Student: A tryptophan sits in a helix on this target, a barstar domain-containing protein, at a site that also takes in a hydrophobic strand. The binder is a nanobody, and both chains are numbered sequentially, with no antibody scheme.

Target: MTELVVTLDLDGVKDKAGLMDRCAETLELPDWFGRNWDALADSLADPSVWPAEAADGLLVVVRNWQPYAKARPEEWEIAQEVFSAAVDRAPSLTVMLALGGSS

Starting nanobody: QVQLQESGGGLVQAGGSLRLSCAASGRTFSNYAMGWYRQAPGKEREFVATINRINLPMYADSVKGRFTISRDNAKNTVYLQMNSLKPEDTAVYYCAAFEDRLSSYYPEKAEEYDYWGQGTQVTVSS

How does the nanobody meet that tryptophan, Trp65?

Tutor: Its Met58 and Tyr106 both rest against it. More broadly, the binder's CDR2 loop follows the target strand from Val95 to Ala98 and reaches the helix bearing Gln80, while CDR3 covers helical residues around Lys70 and Glu77. All structures and outcomes here are computed predictions, and real binding may differ.

Student: What happens when binder Asn52 to Phe is combined with Met58 to Asp, both in CDR2?

Tutor: Predicted affinity falls sharply. In the start, Asn52 hydrogen-bonds to target Gln80, and Met58 lies against target Trp65, Leu97, Ala98 and Leu99. The variant has no reliable placement. A charge on that greasy patch and a lost hydrogen bond could both be costly, but the trial cannot separate them.

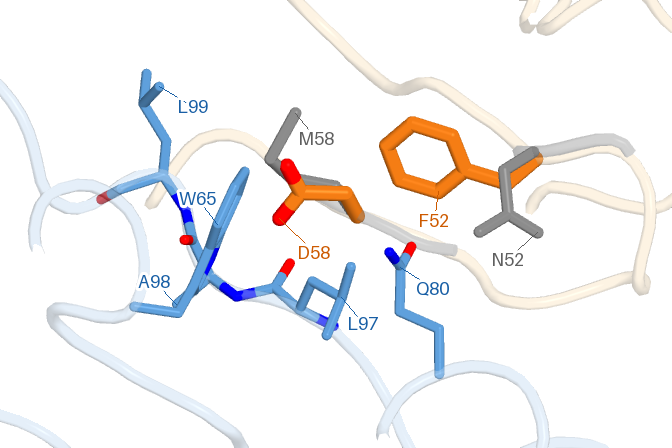
Asn52 to Phe and Met58 to Asp, overlaid on the earlier pose, with old side chains gray, new ones orange, and target residues including Trp65, Gln80 and Leu97 blue. Throughout, dashed lines are the polar contacts of just the one model drawn; some don't hold up in repeat predictions, and the text doesn't count them.

Student: And Met58 to Tyr alone?

Tutor: It is predicted to bind much more weakly than the start, which remains the running best. The model cannot settle on a pose. Perhaps flexible methionine fits between the target's tryptophan and strand where a rigid ring cannot.

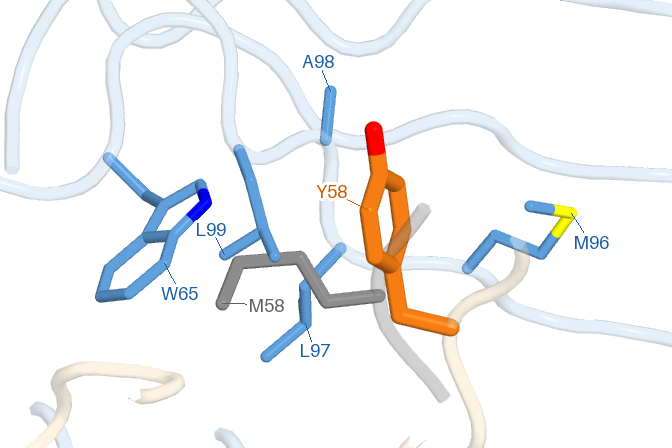
Met58 to Tyr, beside target Trp65, Leu97 and Leu99.

Student: What about Tyr59 to Gln in CDR2, with Lys109 to Leu in CDR3?

Tutor: The modelled interface improves, and both mutations enter the running best. Gln59 touches target Met96, as the tyrosine does. Lys109 only grazes target Ser103, and Leu109 has no lasting contact. Elsewhere, binder Pro107 gains target Leu99, while binder Met58 and Lys64 lose target Ala98 and Met96, respectively. These contacts neither explain the gain nor assign it to one mutation.

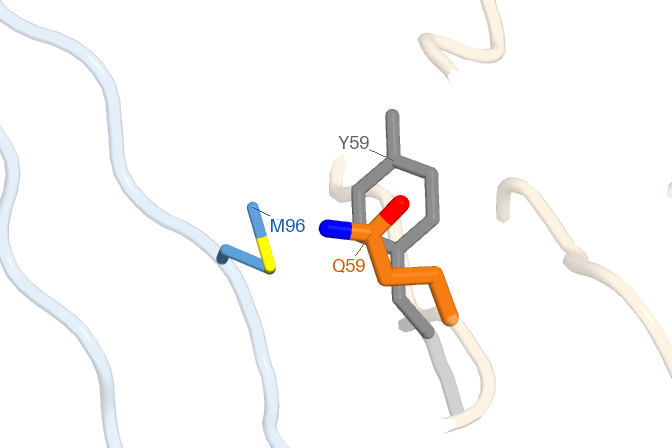
Tyr59 to Gln, next to target Met96.

Student: How does Leu56 to Phe fare in CDR2?

Tutor: It is expected to hurt badly. Leu56 nestles between the target's helix, at Gln80, Phe83 and Ser84, and its strand, at Val95 and Leu97. With phenylalanine, no convincing pose emerges, which suggests that this recess selects for shape as well as hydrophobicity.

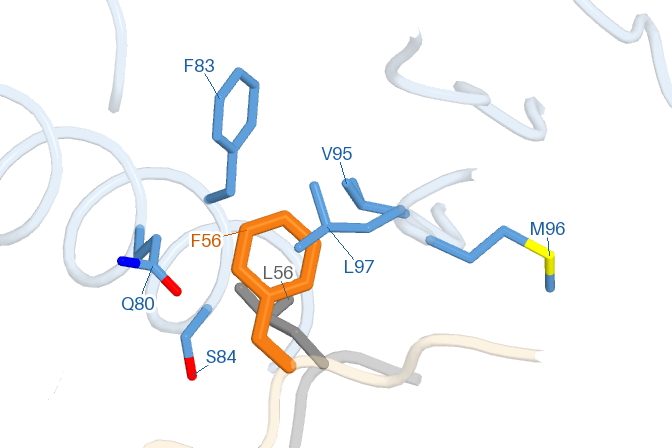
Leu56 to Phe, among target Gln80, Phe83, Val95 and Leu97.

Student: What does Ser104 to Arg do in CDR3?

Tutor: Predicted affinity is essentially unchanged, so the running best keeps serine. Ser104 just brushes target Trp65, and arginine finds no stable partner. Binder Tyr106 and Glu108 gain contacts around target Gly100, while binder Leu102 loses its hydrogen bond to target Gln80 and Pro107 leaves target Leu99. The gains and losses may cancel.

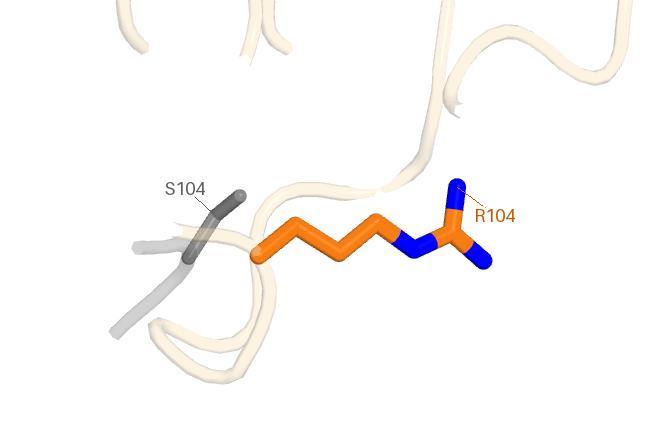
Ser104 to Arg, with no target residue near enough to draw.

Student: Suppose Asn52 to Val comes with Met58 to Phe?

Tutor: The modelled interface deteriorates greatly. The pose shifts: position 52 trades its hydrogen bond to target Gln80 for contact with Met96, and position 58 moves from target Leu97 and Leu99 to Val61 and Met96. Binder Ile54 also loses contacts with the target helix. Either mutation, or both, could be responsible.

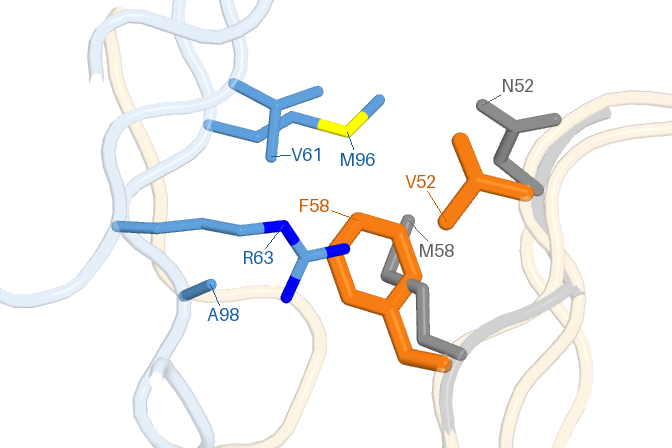
Asn52 to Val and Met58 to Phe near target Val61, Arg63 and Met96, with the old binder overlaid on the new pose.

Student: What of Pro57 to Gln in CDR2, together with Pro107 to Leu in CDR3?

Tutor: That variant is far less likely to bind, by the model. Gln57 keeps proline's contact with target Met96 and its backbone hydrogen bond to target Leu97. Leu107 only skims target Leu99, where Pro107 sits snugly. Removing two prolines may loosen the loops.

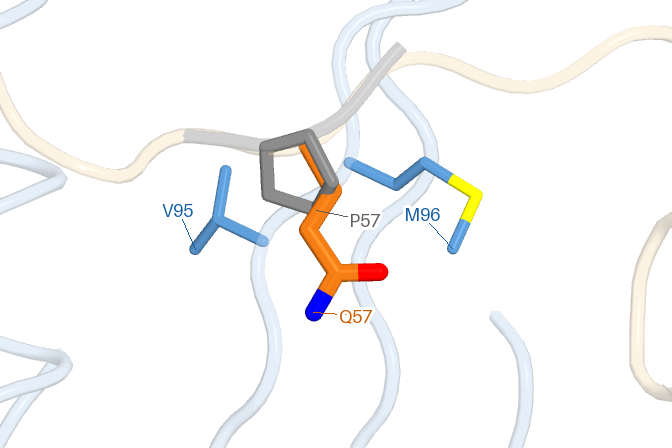
Pro57 to Gln, beside target Val95 and Met96.

Student: And Pro57 to Gln by itself?

Tutor: Predicted affinity again falls steeply, so this mutation suffices for a large loss. Its contacts with target Met96 and Leu97 persist, although binder Pro107 loses target Leu99. Proline restricts the backbone, so it may hold CDR2 ready to pair with the strand.

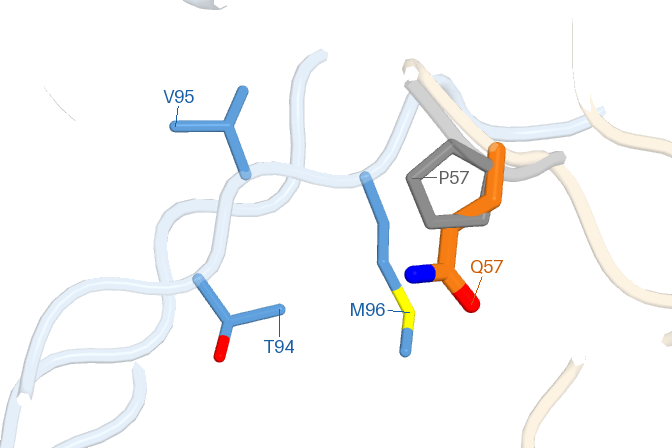
Pro57 to Gln, with target Thr94, Val95 and Met96.

Student: How about Tyr105 to Pro in CDR3?

Tutor: It is predicted to bind more tightly and becomes the running best. Tyrosine leans on target Ala69 and Lys70, whereas proline meets Gln66 and Lys70. Binder Met58 regains target Ala98, though Pro107 lets go of target Leu99. The compact ring plausibly steadies the loop against this helical surface.

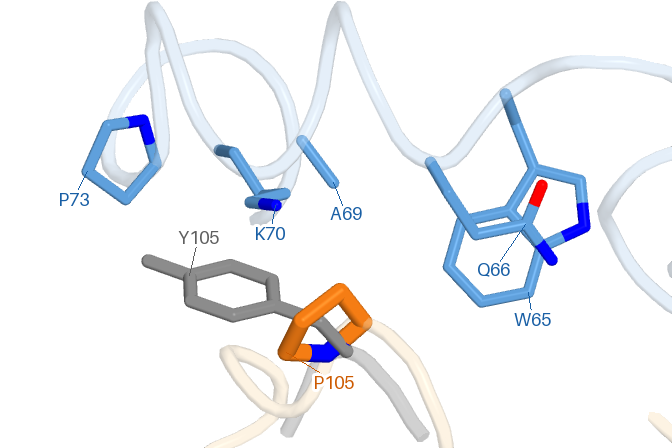
Tyr105 to Pro, near target Gln66, Ala69 and Lys70.

Student: What follows from Leu102 to Ile, also in CDR3?

Tutor: It is expected to hurt. Leu102 lies against target Glu77 and Gln80, and its backbone hydrogen-bonds to Gln80. Isoleucine hardly reaches Glu77, and new hydrogen bonds from binder Ser103 and Pro105 apparently do not compensate. Branching nearer the backbone may spoil the fit.

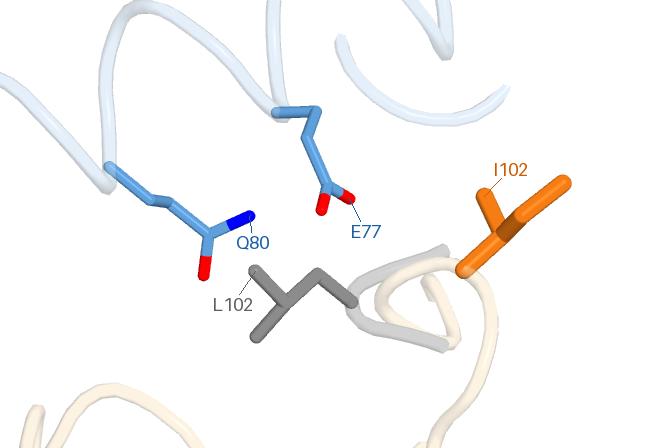
Leu102 to Ile, facing target Glu77 and Gln80.

Student: And Tyr106 to Asp in the same loop?

Tutor: The modelled interface deteriorates severely. In the running best, Tyr106 rests on target Gln66, while aspartate makes only glancing contact with target Lys70. Binder Gln59 gains backbone hydrogen bonds and Asp61 a salt bridge to target Arg63, but Met58 and Pro107 lose contacts. The ring's broad surface seems to matter more than those polar additions.

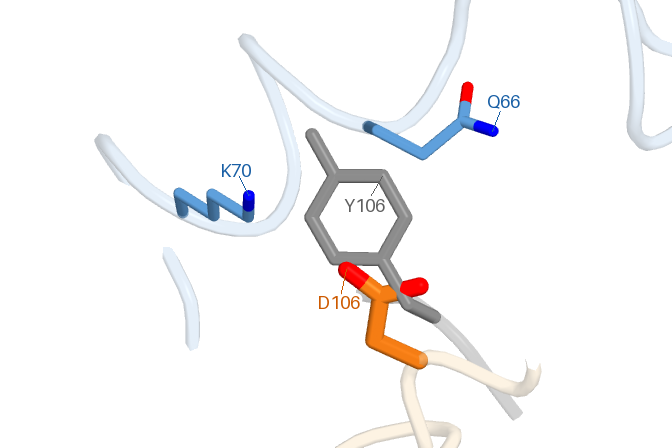
Tyr106 to Asp, beside target Gln66 and Lys70.

Student: What does the trial of Leu102 to His give?

Tutor: A large fall in predicted affinity. Histidine still meets target Glu77, but both the packing and the backbone hydrogen bond with Gln80 disappear. Isoleucine loses these too, so leucine's shape may be what seats this part of the loop.

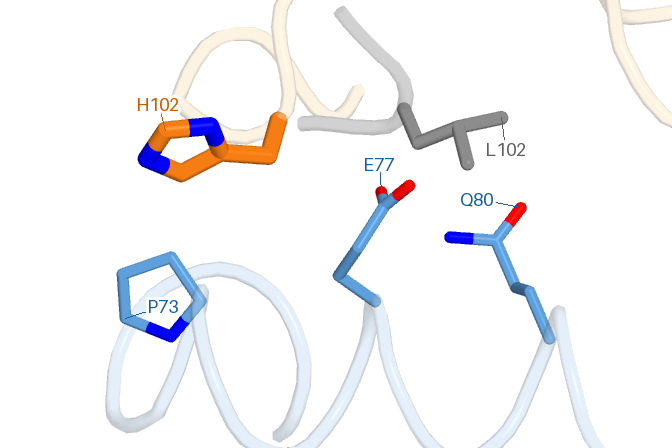
Leu102 to His, with target Pro73, Glu77 and Gln80.

Student: Back in CDR2, what about Pro57 to Leu?

Tutor: It is predicted to bind far more weakly. The contacts with target Met96 and Leu97 survive, while binder Met58 loses target Ala98. Polar and hydrophobic replacements both fare poorly, which supports a role for proline's rigidity.

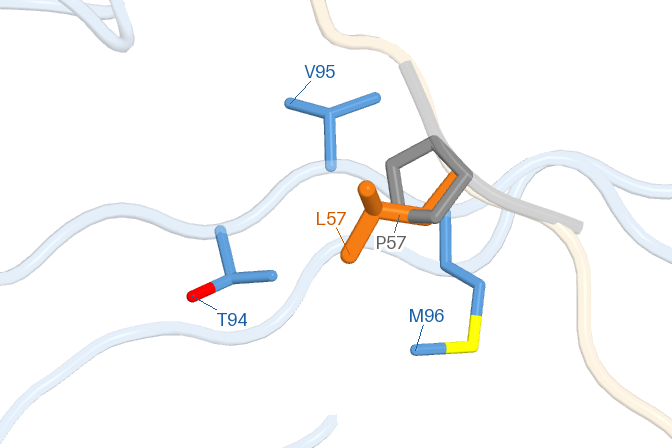
Pro57 to Leu, alongside target Thr94, Val95 and Met96.

Student: What if Leu56 to Ser is paired with Pro105 to Leu?

Tutor: By the model, binding becomes much less likely. Leu56 otherwise fills the recess by target Phe83 and Val95, and Pro105 touches target Gln66 and Lys70. The variant cannot be placed with confidence, and each mutation's share is unclear.

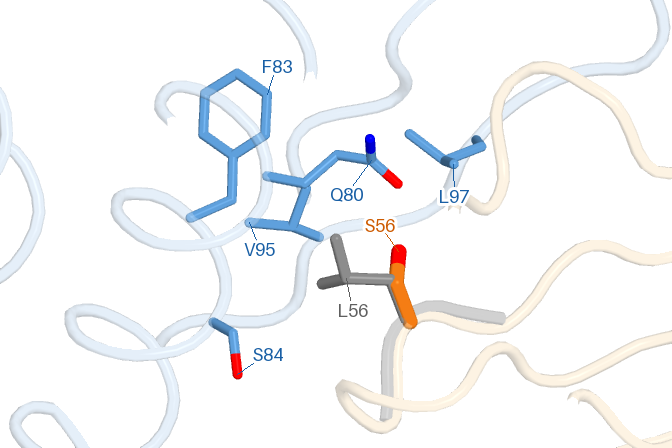
Leu56 to Ser, overlaid on the earlier pose near target Phe83, Ser84 and Val95.

Student: And Leu56 to Gln alone?

Tutor: Predicted affinity falls a long way. Again there is no trustworthy pose from which to read new contacts. A polar amide probably suits the recess poorly, and given the phenylalanine result, both leucine's size and its greasiness appear important.

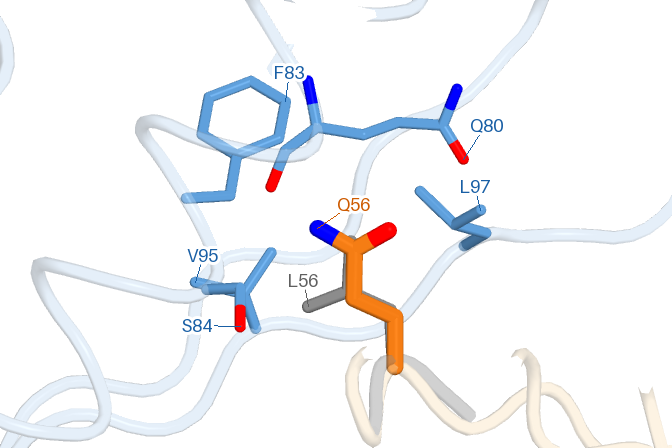
Leu56 to Gln, overlaid on the earlier pose among target Phe83, Val95 and Leu97.

Student: How does Pro107 to Ser turn out?

Tutor: It is expected to hurt greatly. In the running best, Pro107 sits against target Trp65, whereas serine makes no consistent contact, though binder Ser103 picks up target Pro73. Proline rings often pack well against aromatic ones, so serine may sacrifice both that fit and loop stiffness.

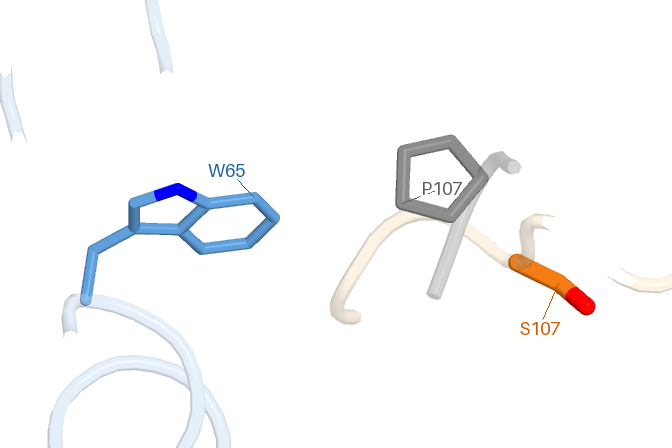
Pro107 to Ser, next to target Trp65.

Student: What about Gln59 to Tyr, restoring the starting residue?

Tutor: Predicted affinity rises, and this becomes the running best. Both side chains touch target Met96, so the contacts leave the gain unexplained, although an aromatic ring may cover methionine better. It hints that Lys109 to Leu drives the earlier paired gain, but position 105 differs between those trials.

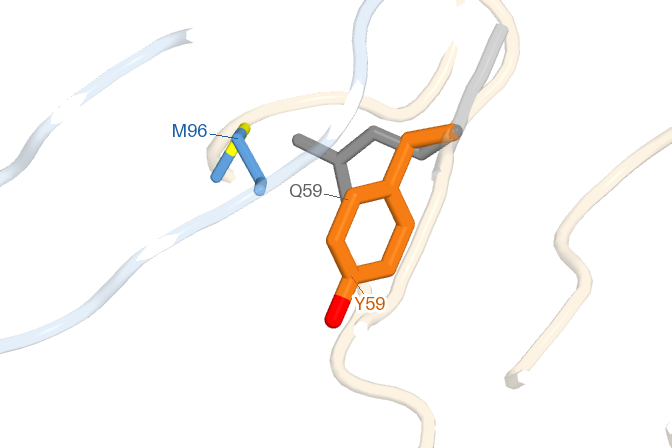
Gln59 to Tyr, against target Met96.

Student: Which design is best overall?

Tutor: This one, which carries Tyr105 to Pro and Lys109 to Leu. It is predicted to bind much more tightly than the start, with a confidently modelled interface.

Final nanobody: QVQLQESGGGLVQAGGSLRLSCAASGRTFSNYAMGWYRQAPGKEREFVATINRINLPMYADSVKGRFTISRDNAKNTVYLQMNSLKPEDTAVYYCAAFEDRLSSPYPELAEEYDYWGQGTQVTVSS

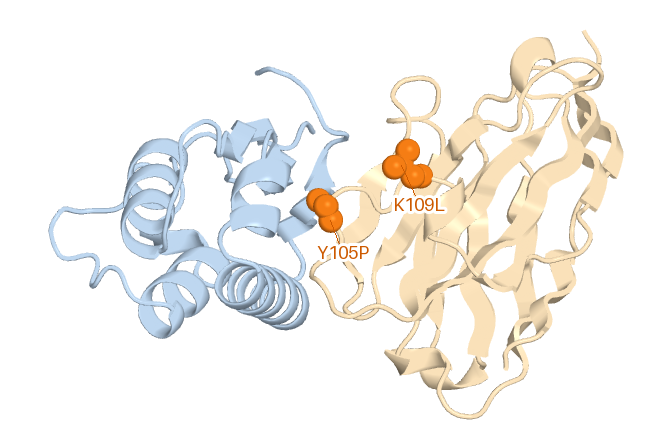
The whole final complex, with the target pale blue, the binder pale orange, and binder Pro105 and Leu109 as orange spheres.

Student: So what does this target want from a binder?

Tutor: The predictions favor a CDR2 that fits closely along the strand. It has leucine at 56 in the recess, proline at 57 pairing its backbone with target Leu97, flexible methionine at 58 by target Trp65, and tyrosine at 59 on target Met96. Binder Asn52 and Ile54 add hydrogen bonds to target Gln80 and Ser84, though neither is tested alone.

In CDR3, they favor leucine at 102 against target Glu77 and Gln80, then proline, tyrosine and proline at 105 to 107 over target Trp65, Gln66 and Lys70. Leu109 is retained without an evident contact. They argue against rings or polar groups at 56 and 58, reshaping Leu102, putting aspartate at 106, and giving up the prolines at 57 and 107.